A phenylalanine near the N terminus marks one end of the binding site on this target, a four-helix bundle copper-binding protein from Leptospira. From there the site runs along a largely nonpolar helix and onto a neighboring helical surface of methionine, histidine and leucine side chains.

Target sequence: MNRKQFVTNSAALFAGASLLSNLAAEDHKHDPSMKMSSGNSKYSKALMSAIHCKLAAELCLSHCISEMAGGDKSLGSCASSTKEVIAACDAFISLASQNSSFTKKSAQLCAEICQSCAKECKKHADHHKECKDCMESCLSCAKEMAKV

Starting binder, an 88-residue minibinder: SEEEAEMLRMIASMIEQIIELAKRQFGQNARQYIRDTRADARRNGASKREERRALRAARADVRVQRRMVRSNARYYGGIAEGLYEQAA

The two are predicted to dock like this:
């Protein structure tokens, strides 16, 4: 990691919080014209579900890395699946926020990735709370993506 | 409405969780940046004095970015608190 990457990554850490803050402002009817003209209200539930699922996957990935460092190598497939979920949720959030013509295709891919991740996380859900939380979030997210 | 209040509480909770994740991820990124700075200096044949200089500059970068992370955590923590109040 060079200096530019470190600074850029540090700046991006709060991007999801910024988006959530803007969604809350729109729902509070602070600016009704913004709500009516924004594609965000069209995809509000899917966007919130993707942000929530990304967060659960990030926490699960962090947990999997910690457990594997401690010797539990059985979490490798779960860790790989959470990385895919994070990428898919990021893509959907970006595209849906722009009201992109690619939003529906992104949602379809995201749903498939979430279902695959939920299957992997289910194997560990009884012994790892982070895997259970990720599994549940992925199933809910896949359901919301199917409605896009 | 009660449906709107539940949505605001969920958003506030997600903001709080993002703050916690951001702090953890920053710590990992800062450690990796320091390790890579040291490795690059050694790979380039830097003297021990040159290596210390490079690490000092990298640690200064970390201090600047930590200040920004703390400022953002406080700002979004305040937004989450406000959303809980709006939901009450």
């Amino acid at each position: 990691m060079n200096r530019k990457q470190f600074v850029t990554n540090s700046a991006a850490l709060f991007a999801g919080a910024s988006l959530l803050s803007n969604l809350a402002a729109e729902d509070h009817k602070h600016d009704p014209s913004m709500k009516m003209s924004s594609g965000n209200s069209k995809y509000s539930k899917a966007l919130m579900s993707a942000i929530h699922c990304k967060l659960a996957a990030e926490l699960c990935l962090s947990h999997c890395i910690s457990e594997m460092a401690g010797g539990d190598k059985s979490l490798g497939s779960c860790a790989s699946s959470t990385k895919e979920v994070i990428a898919a949720c990021d893509a959907f959030i970006s595209l849906a926020s722009q009201n992109s013509s690619f939003t529906k295709k992104s949602a379809q891919l995201c749903a498939e990735i979430c279902q695959s991740c939920a299957k992997e996380c289910k194997k560990h859900a009884d012994h790892h709370k982070e895997c259970k939380d990720c599994m549940e979030s992925c199933l809910s997210c896949a359901k919301e993506m199917a409605k896009v | 409405s009660e449906e709107e209040a539940e949505m605001l509480r969920m958003i506030a909770s997600m903001i709080e969780q993002i703050i916690e994740l951001a702090k953890r991820q920053f710590g990992q990124n800062a450690r990796q940046y320091i390790r890579d700075t040291r490795a690059d200096a050694r790979r380039n044949g830097a003297s021990k004095r040159e290596e210390r200089r490079a690490l000092r500059a990298a640690r200064a970068d970390v201090r600047v970015q930590r200040r920004m992370v703390r400022s953002n955590a406080r700002y979004y923590g305040g937004i989450a608190e406000g959303l809980y109040e709006q939901a009450a």

The binder's first helix lay along both parts of the site, while its second followed the target's N-terminal helix. All structures and effects on binding were computed, and none was measured. Each mutant was compared with the parent sequence, meaning the best design up to that point. Mutation names always refer to the binder.

## A22I

Predicted binding after A22I was far worse than that of the parent sequence. The alanine, in the first helix, had rested against target L13 and F14, and with isoleucine the complex could not be placed reliably. A bulky, β-branched side chain may not fit where a methyl group did, though no dependable structure was available to show it.

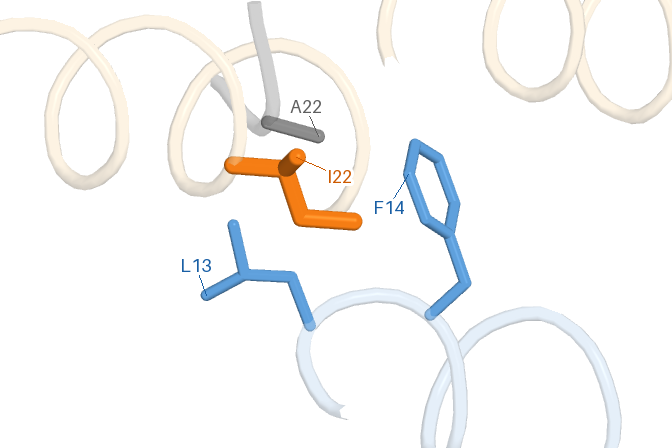
A22I beside target L13 and F14, with the old side chain in gray, the new one in orange and target residues in blue. Throughout, dashed lines are the polar contacts of just the one model drawn; the description keeps to bonds found in a majority of the models.

## A22P

Introducing A22P gave much looser predicted binding. The binder adopted a different pose, in which the proline met target F14 and L19 instead of L13 and F14. Proline lacks the backbone NH needed for helical hydrogen bonding, so it probably disturbed the first helix. A22 was kept.

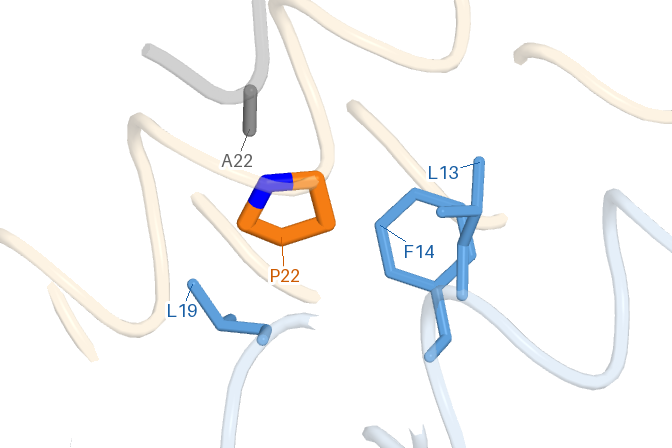
A22P with target L13, F14 and L19, the old binder overlaid on the new pose.

## F26L

The F26L mutant was predicted to associate with the target more readily than the parent sequence did. The phenylalanine in the first helix had reached target F6 and L13, whereas leucine retained only F6. Elsewhere, binder Q25 formed a hydrogen bond to target E58 and binder D36 settled against target M1, while binder Q65 left target V7. The benefit may have come from these adjustments, since the local contacts did not explain it. F26L was carried forward.

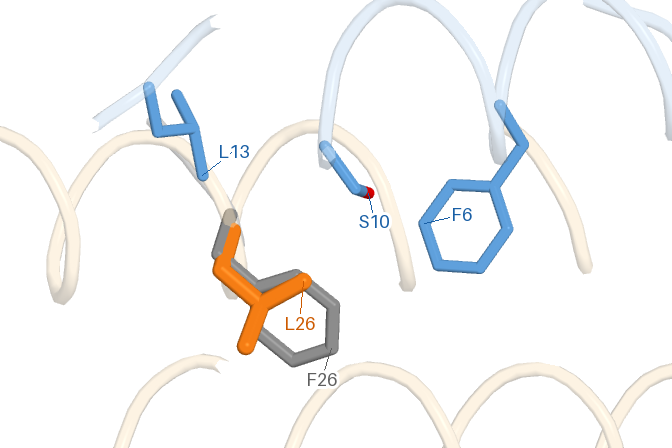
F26L with target F6, S10 and L13.

## N29D

Relative to the new parent sequence, N29D was predicted to bind worse. Aspartate kept the asparagine's contacts with target M1 and F6 and added a hydrogen bond to target N9. However, binder A22 and Q25 lost touch with target L13, and the bond from Q25 to target E58 disappeared, despite some new packing elsewhere. Placing a charge beside nonpolar side chains may have cost more than the new hydrogen bond returned.

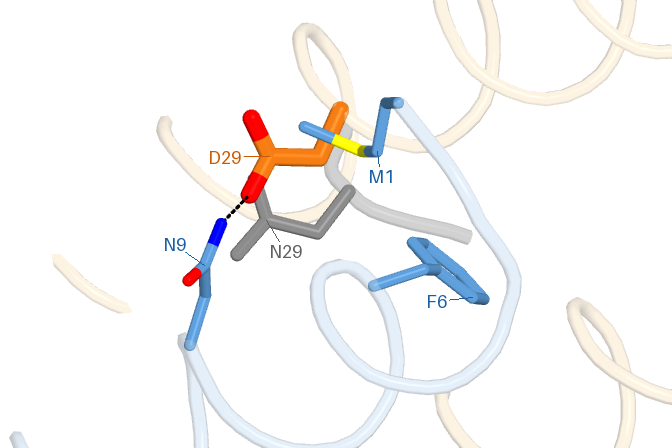
N29D with target M1, F6 and N9.

## A73Y

Binding after A73Y was computed to be weaker than that of the parent sequence. This alanine in the second helix only grazed target F14, and the much larger tyrosine did no more. The ring found no useful packing, but the contacts gave no clear reason for the decline.

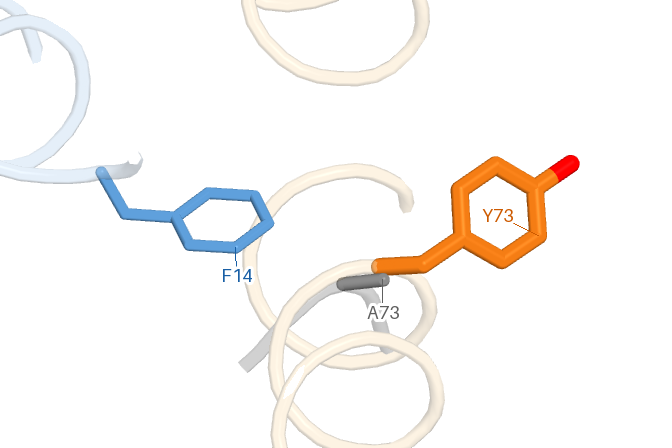
A73Y near target F14.

## A22L

With A22L, the prediction was for much looser binding. Leucine kept the alanine's contacts with target L13 and F14 and also reached target S10. Among other shifts, binder Q65 traded its packing on S10 for a hydrogen bond, and binder Q25 lost its bond to target E58. Leucine suits helices well, so together with the isoleucine and proline results, this suggested a closely fitted spot that needs a small, helix-friendly residue.

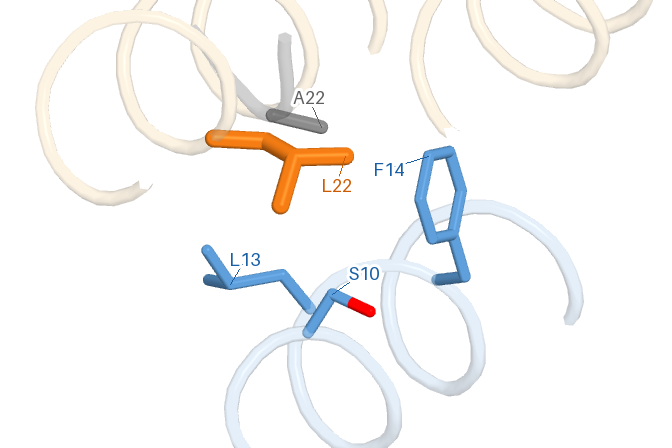
A22L with target S10, L13 and F14.

## Y33A

The target was predicted to associate far less readily with the Y33A mutant than with the parent sequence. The tyrosine, in the first helix, had covered target M1, N2, R3 and F6, while alanine made no lasting contact. Binder A22 and Q25 also slipped off target L13 as binder I18 moved onto L13 and F14. The broad aromatic ring appeared to anchor this end of the interface.

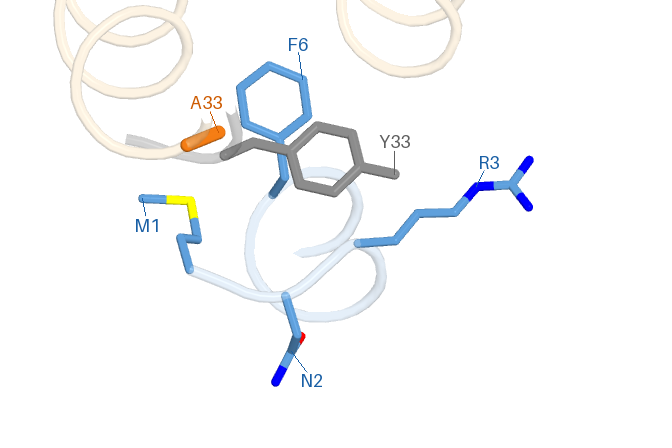
Y33A with target M1, N2, R3 and F6.

## V69M

Compared with the parent sequence, V69M was expected to bind worse. Both side chains lay against target F14 from the second helix, so the extra length brought no new partner. Binder M7 also lost target D27, and binder Q25 lost its hydrogen bond to target E58. Compact valine may fill this space at a lower cost than flexible methionine.

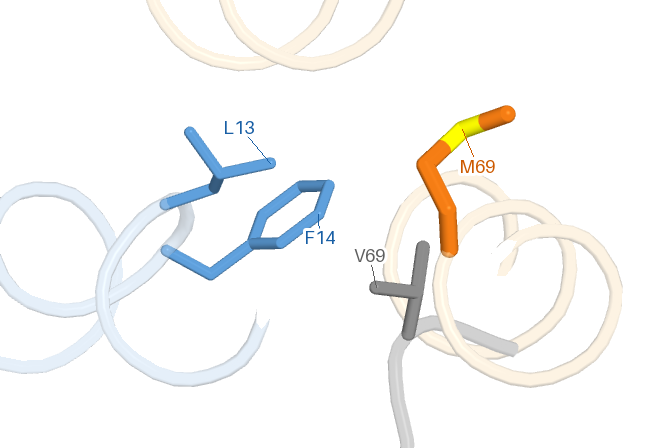
V69M with target L13 and F14.

## L8W

Modelled binding after L8W was worse than that of the parent sequence. Leucine, early in the first helix, had touched target H28, and tryptophan did the same. The large ring added no partners at this edge of the site, and the contacts left the loss unexplained.

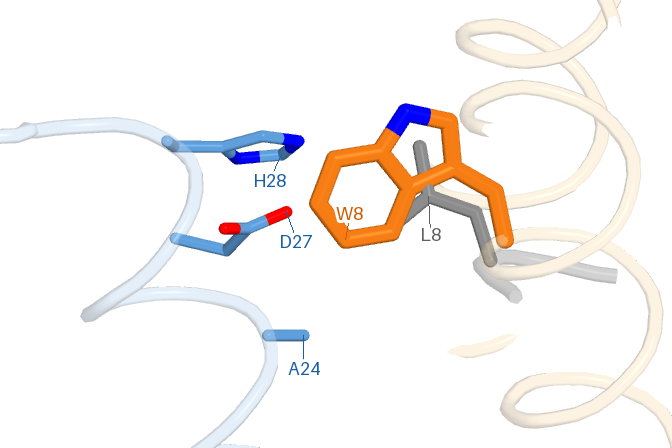
L8W with target A24, D27 and H28.

## Q17L

Introducing Q17L led to tighter predicted binding. Glutamine in the first helix had met only target L55, whereas leucine nestled against H52, L55 and A56. Nearby, binder M10 and M14 gained packing on target H52 and M48, respectively, and binder S13 formed a hydrogen bond to H52. Replacing a polar amide with a hydrocarbon side chain probably suited this largely nonpolar patch.

Binder M7 lost target D27 and binder Q25 lost its bond to target E58, so neither contact seemed essential. The parent sequence now carried F26L+Q17L.

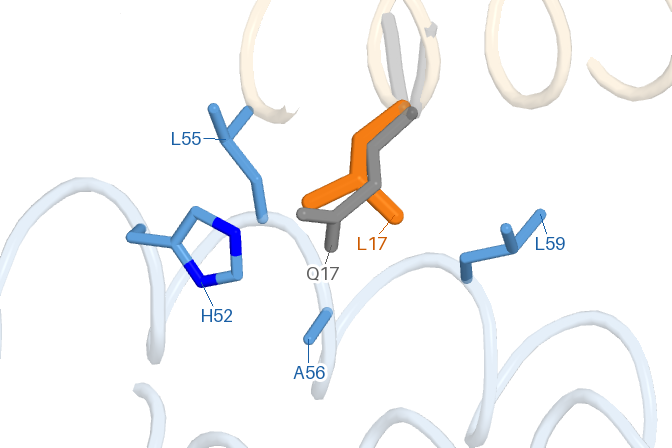
Q17L with target H52, L55, A56 and L59, the old binder overlaid on the new pose.

## I18L

The I18L mutant was predicted to associate about as readily as the parent sequence. Either isomer lay against target G16, A17 and L55, bridging the two parts of the site. Binder R24 gained target S62, while binder I11 lost target M48. The position appeared to tolerate a change in branching at the same size, and I18 was retained.

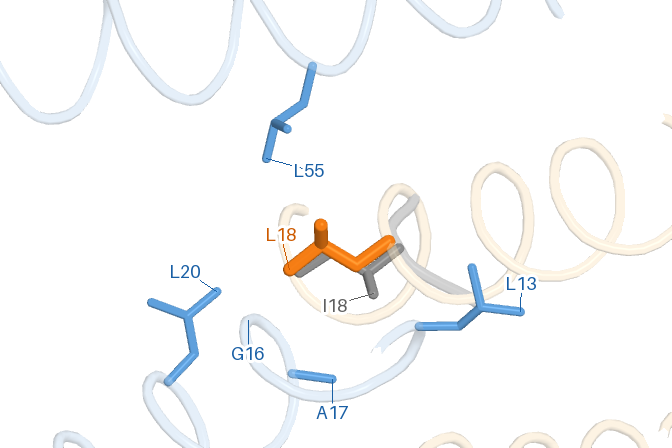
I18L with target L13, G16, A17, L20 and L55.

## L17I

Relative to the parent sequence, L17I was predicted to bind about the same. Isoleucine preserved the contacts with target H52, L55 and A56 and extended to L59, while binder L21 lost target L55. Set beside the glutamine result, this suggested that nonpolar character mattered more here than exact shape. L17 stayed.

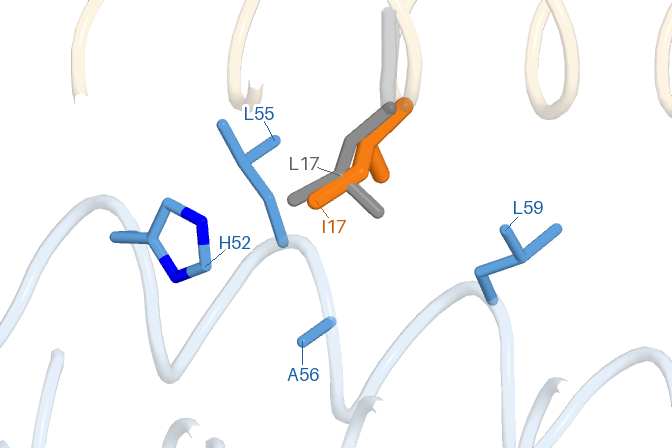
L17I with target H52, L55, A56 and L59.

## E4A

Predicted binding after E4A was on par with that of the parent sequence. Neither glutamate nor alanine, near the start of the first helix, held a persistent contact with the target. The charge seemed to contribute little, and the mutation was not adopted.

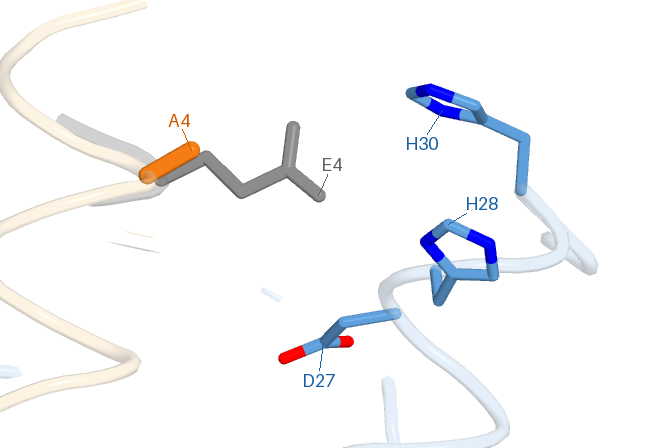
E4A with target D27, H28 and H30.

## L26F

Introducing L26F produced tighter predicted binding. The restored phenylalanine reached target L13 as well as F6, and binder Q65 regained target V7. This mutant became the parent sequence, leaving Q17L as the only change from the start.

Leucine had been favored at position 26 when binder residue 17 was glutamine, yet phenylalanine was favored once it was leucine. The new packing around L17 may have changed which side chain fitted best, although the contacts did not reveal how. A choice made in one background can be worth retesting in another.

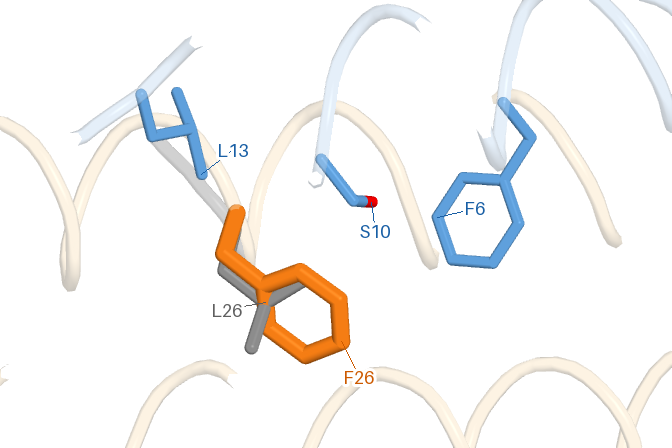
L26F with target F6, S10 and L13.

## D61W

The D61W mutant was predicted to associate far less readily than the parent sequence. Aspartate in the second helix had formed a salt bridge with target R3. Tryptophan touched R3, F6 and V7 but could not supply that charge pairing. Binder Q25 and F26 also lost target L13, and a new salt bridge from binder E3 to target K45 did not compensate. The lost charge, the added bulk or both may have been responsible.

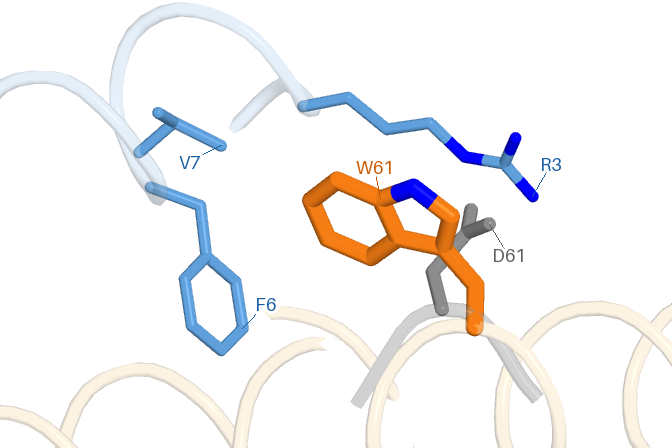
D61W with target R3, F6 and V7.

## L8G

Against the parent sequence, L8G was expected to bind about equally well. In this background the leucine only brushed target A24, and glycine made no stable contact. Taken with the tryptophan result, this suggested a peripheral position where a side chain offered little and a very large one could interfere. L8 was kept.

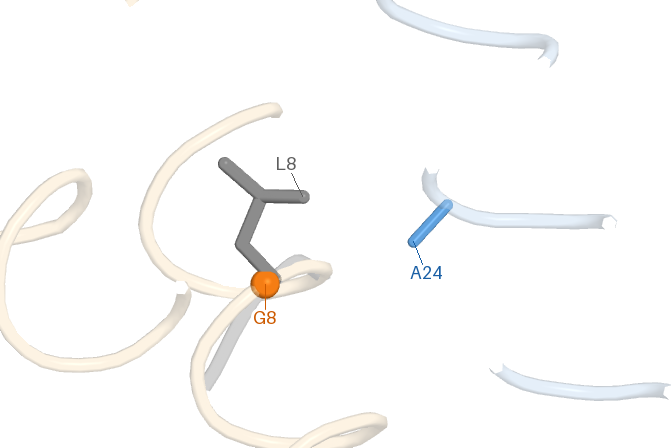
L8G near target A24.

## M14S

Computed binding after M14S was comparable to that of the parent sequence. Methionine in the first helix had packed against target L20, M48, I51, H52 and L55, a patch that serine scarcely reached. Binder M7 gained target M48 and binder L17 gained target L59, while binder R24 lost target H63. Neighbors may have partly compensated, but the contacts did not fully explain why so much packing was dispensable. M14 was retained.

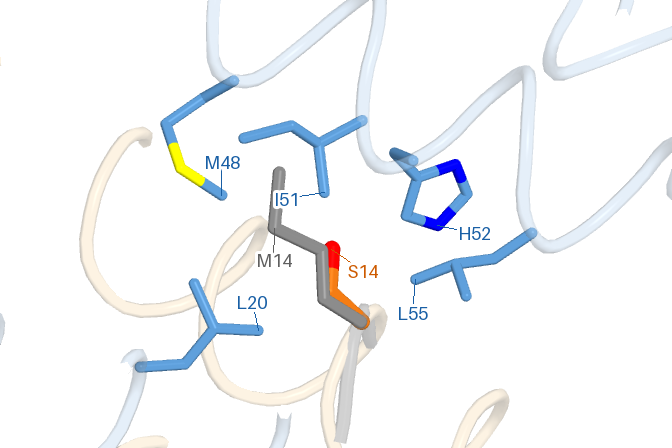
M14S with target L20, M48, I51, H52 and L55.

## N29S

With N29S, predicted binding held steady. Serine kept the contact with target F6 but gave up M1, and a distant salt bridge appeared between binder E6 and target K45. Since aspartate had fared worse in an earlier background, this position may prefer an uncharged side chain without needing asparagine itself. The parent sequence was unchanged.

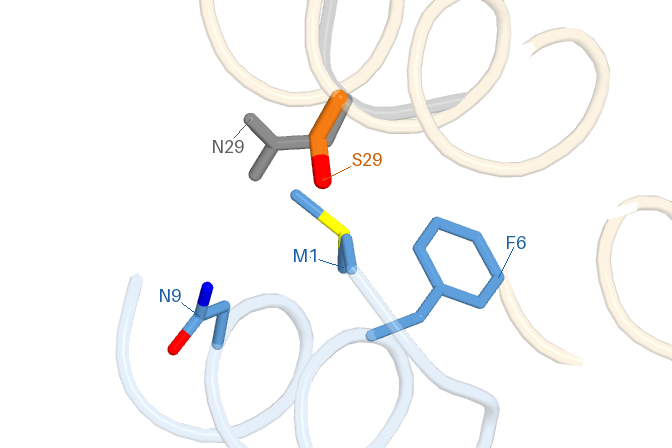
N29S with target M1, F6 and N9.

## The design and its site

The best design overall differed from the start only by Q17L. It was predicted to bind far better than the starting binder, with a confidently modelled interface.

Final sequence: SEEEAEMLRMIASMIELIIELAKRQFGQNARQYIRDTRADARRNGASKREERRALRAARADVRVQRRMVRSNARYYGGIAEGLYEQAA

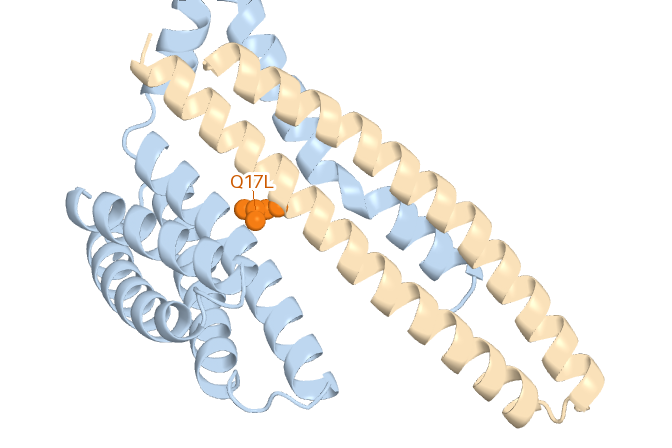
The whole final complex, with the target in pale blue, the binder in pale orange and the side chain that differs from the start as orange spheres.

At the target's N terminus, the predictions favored a broad aromatic side chain at binder position 33, covering target M1, N2, R3 and F6, and an aspartate at binder position 61 to pair with R3. Around target L13 and F14, they favored alanine at binder position 22 and compact valine at 69. On the patch of target H52, L55 and A56, they favored leucine or isoleucine at binder position 17. With L17 present, phenylalanine was preferred at binder position 26, spanning target F6 and L13.

Binder position 18 accepted either leucine or isoleucine, and positions 4, 8, 14 and 29 each tolerated a smaller residue. The final model also paired binder R24 with target H63 and E130 and laid binder Y76 along target F14, A17 and S18, but neither binder residue was mutated.

The predictions argued most strongly against bulk or proline at binder position 22, removing the ring at 33, and replacing the acid at 61 with a large aromatic. They also disfavored aspartate at 29 and the larger side chains tried at 8, 69 and 73.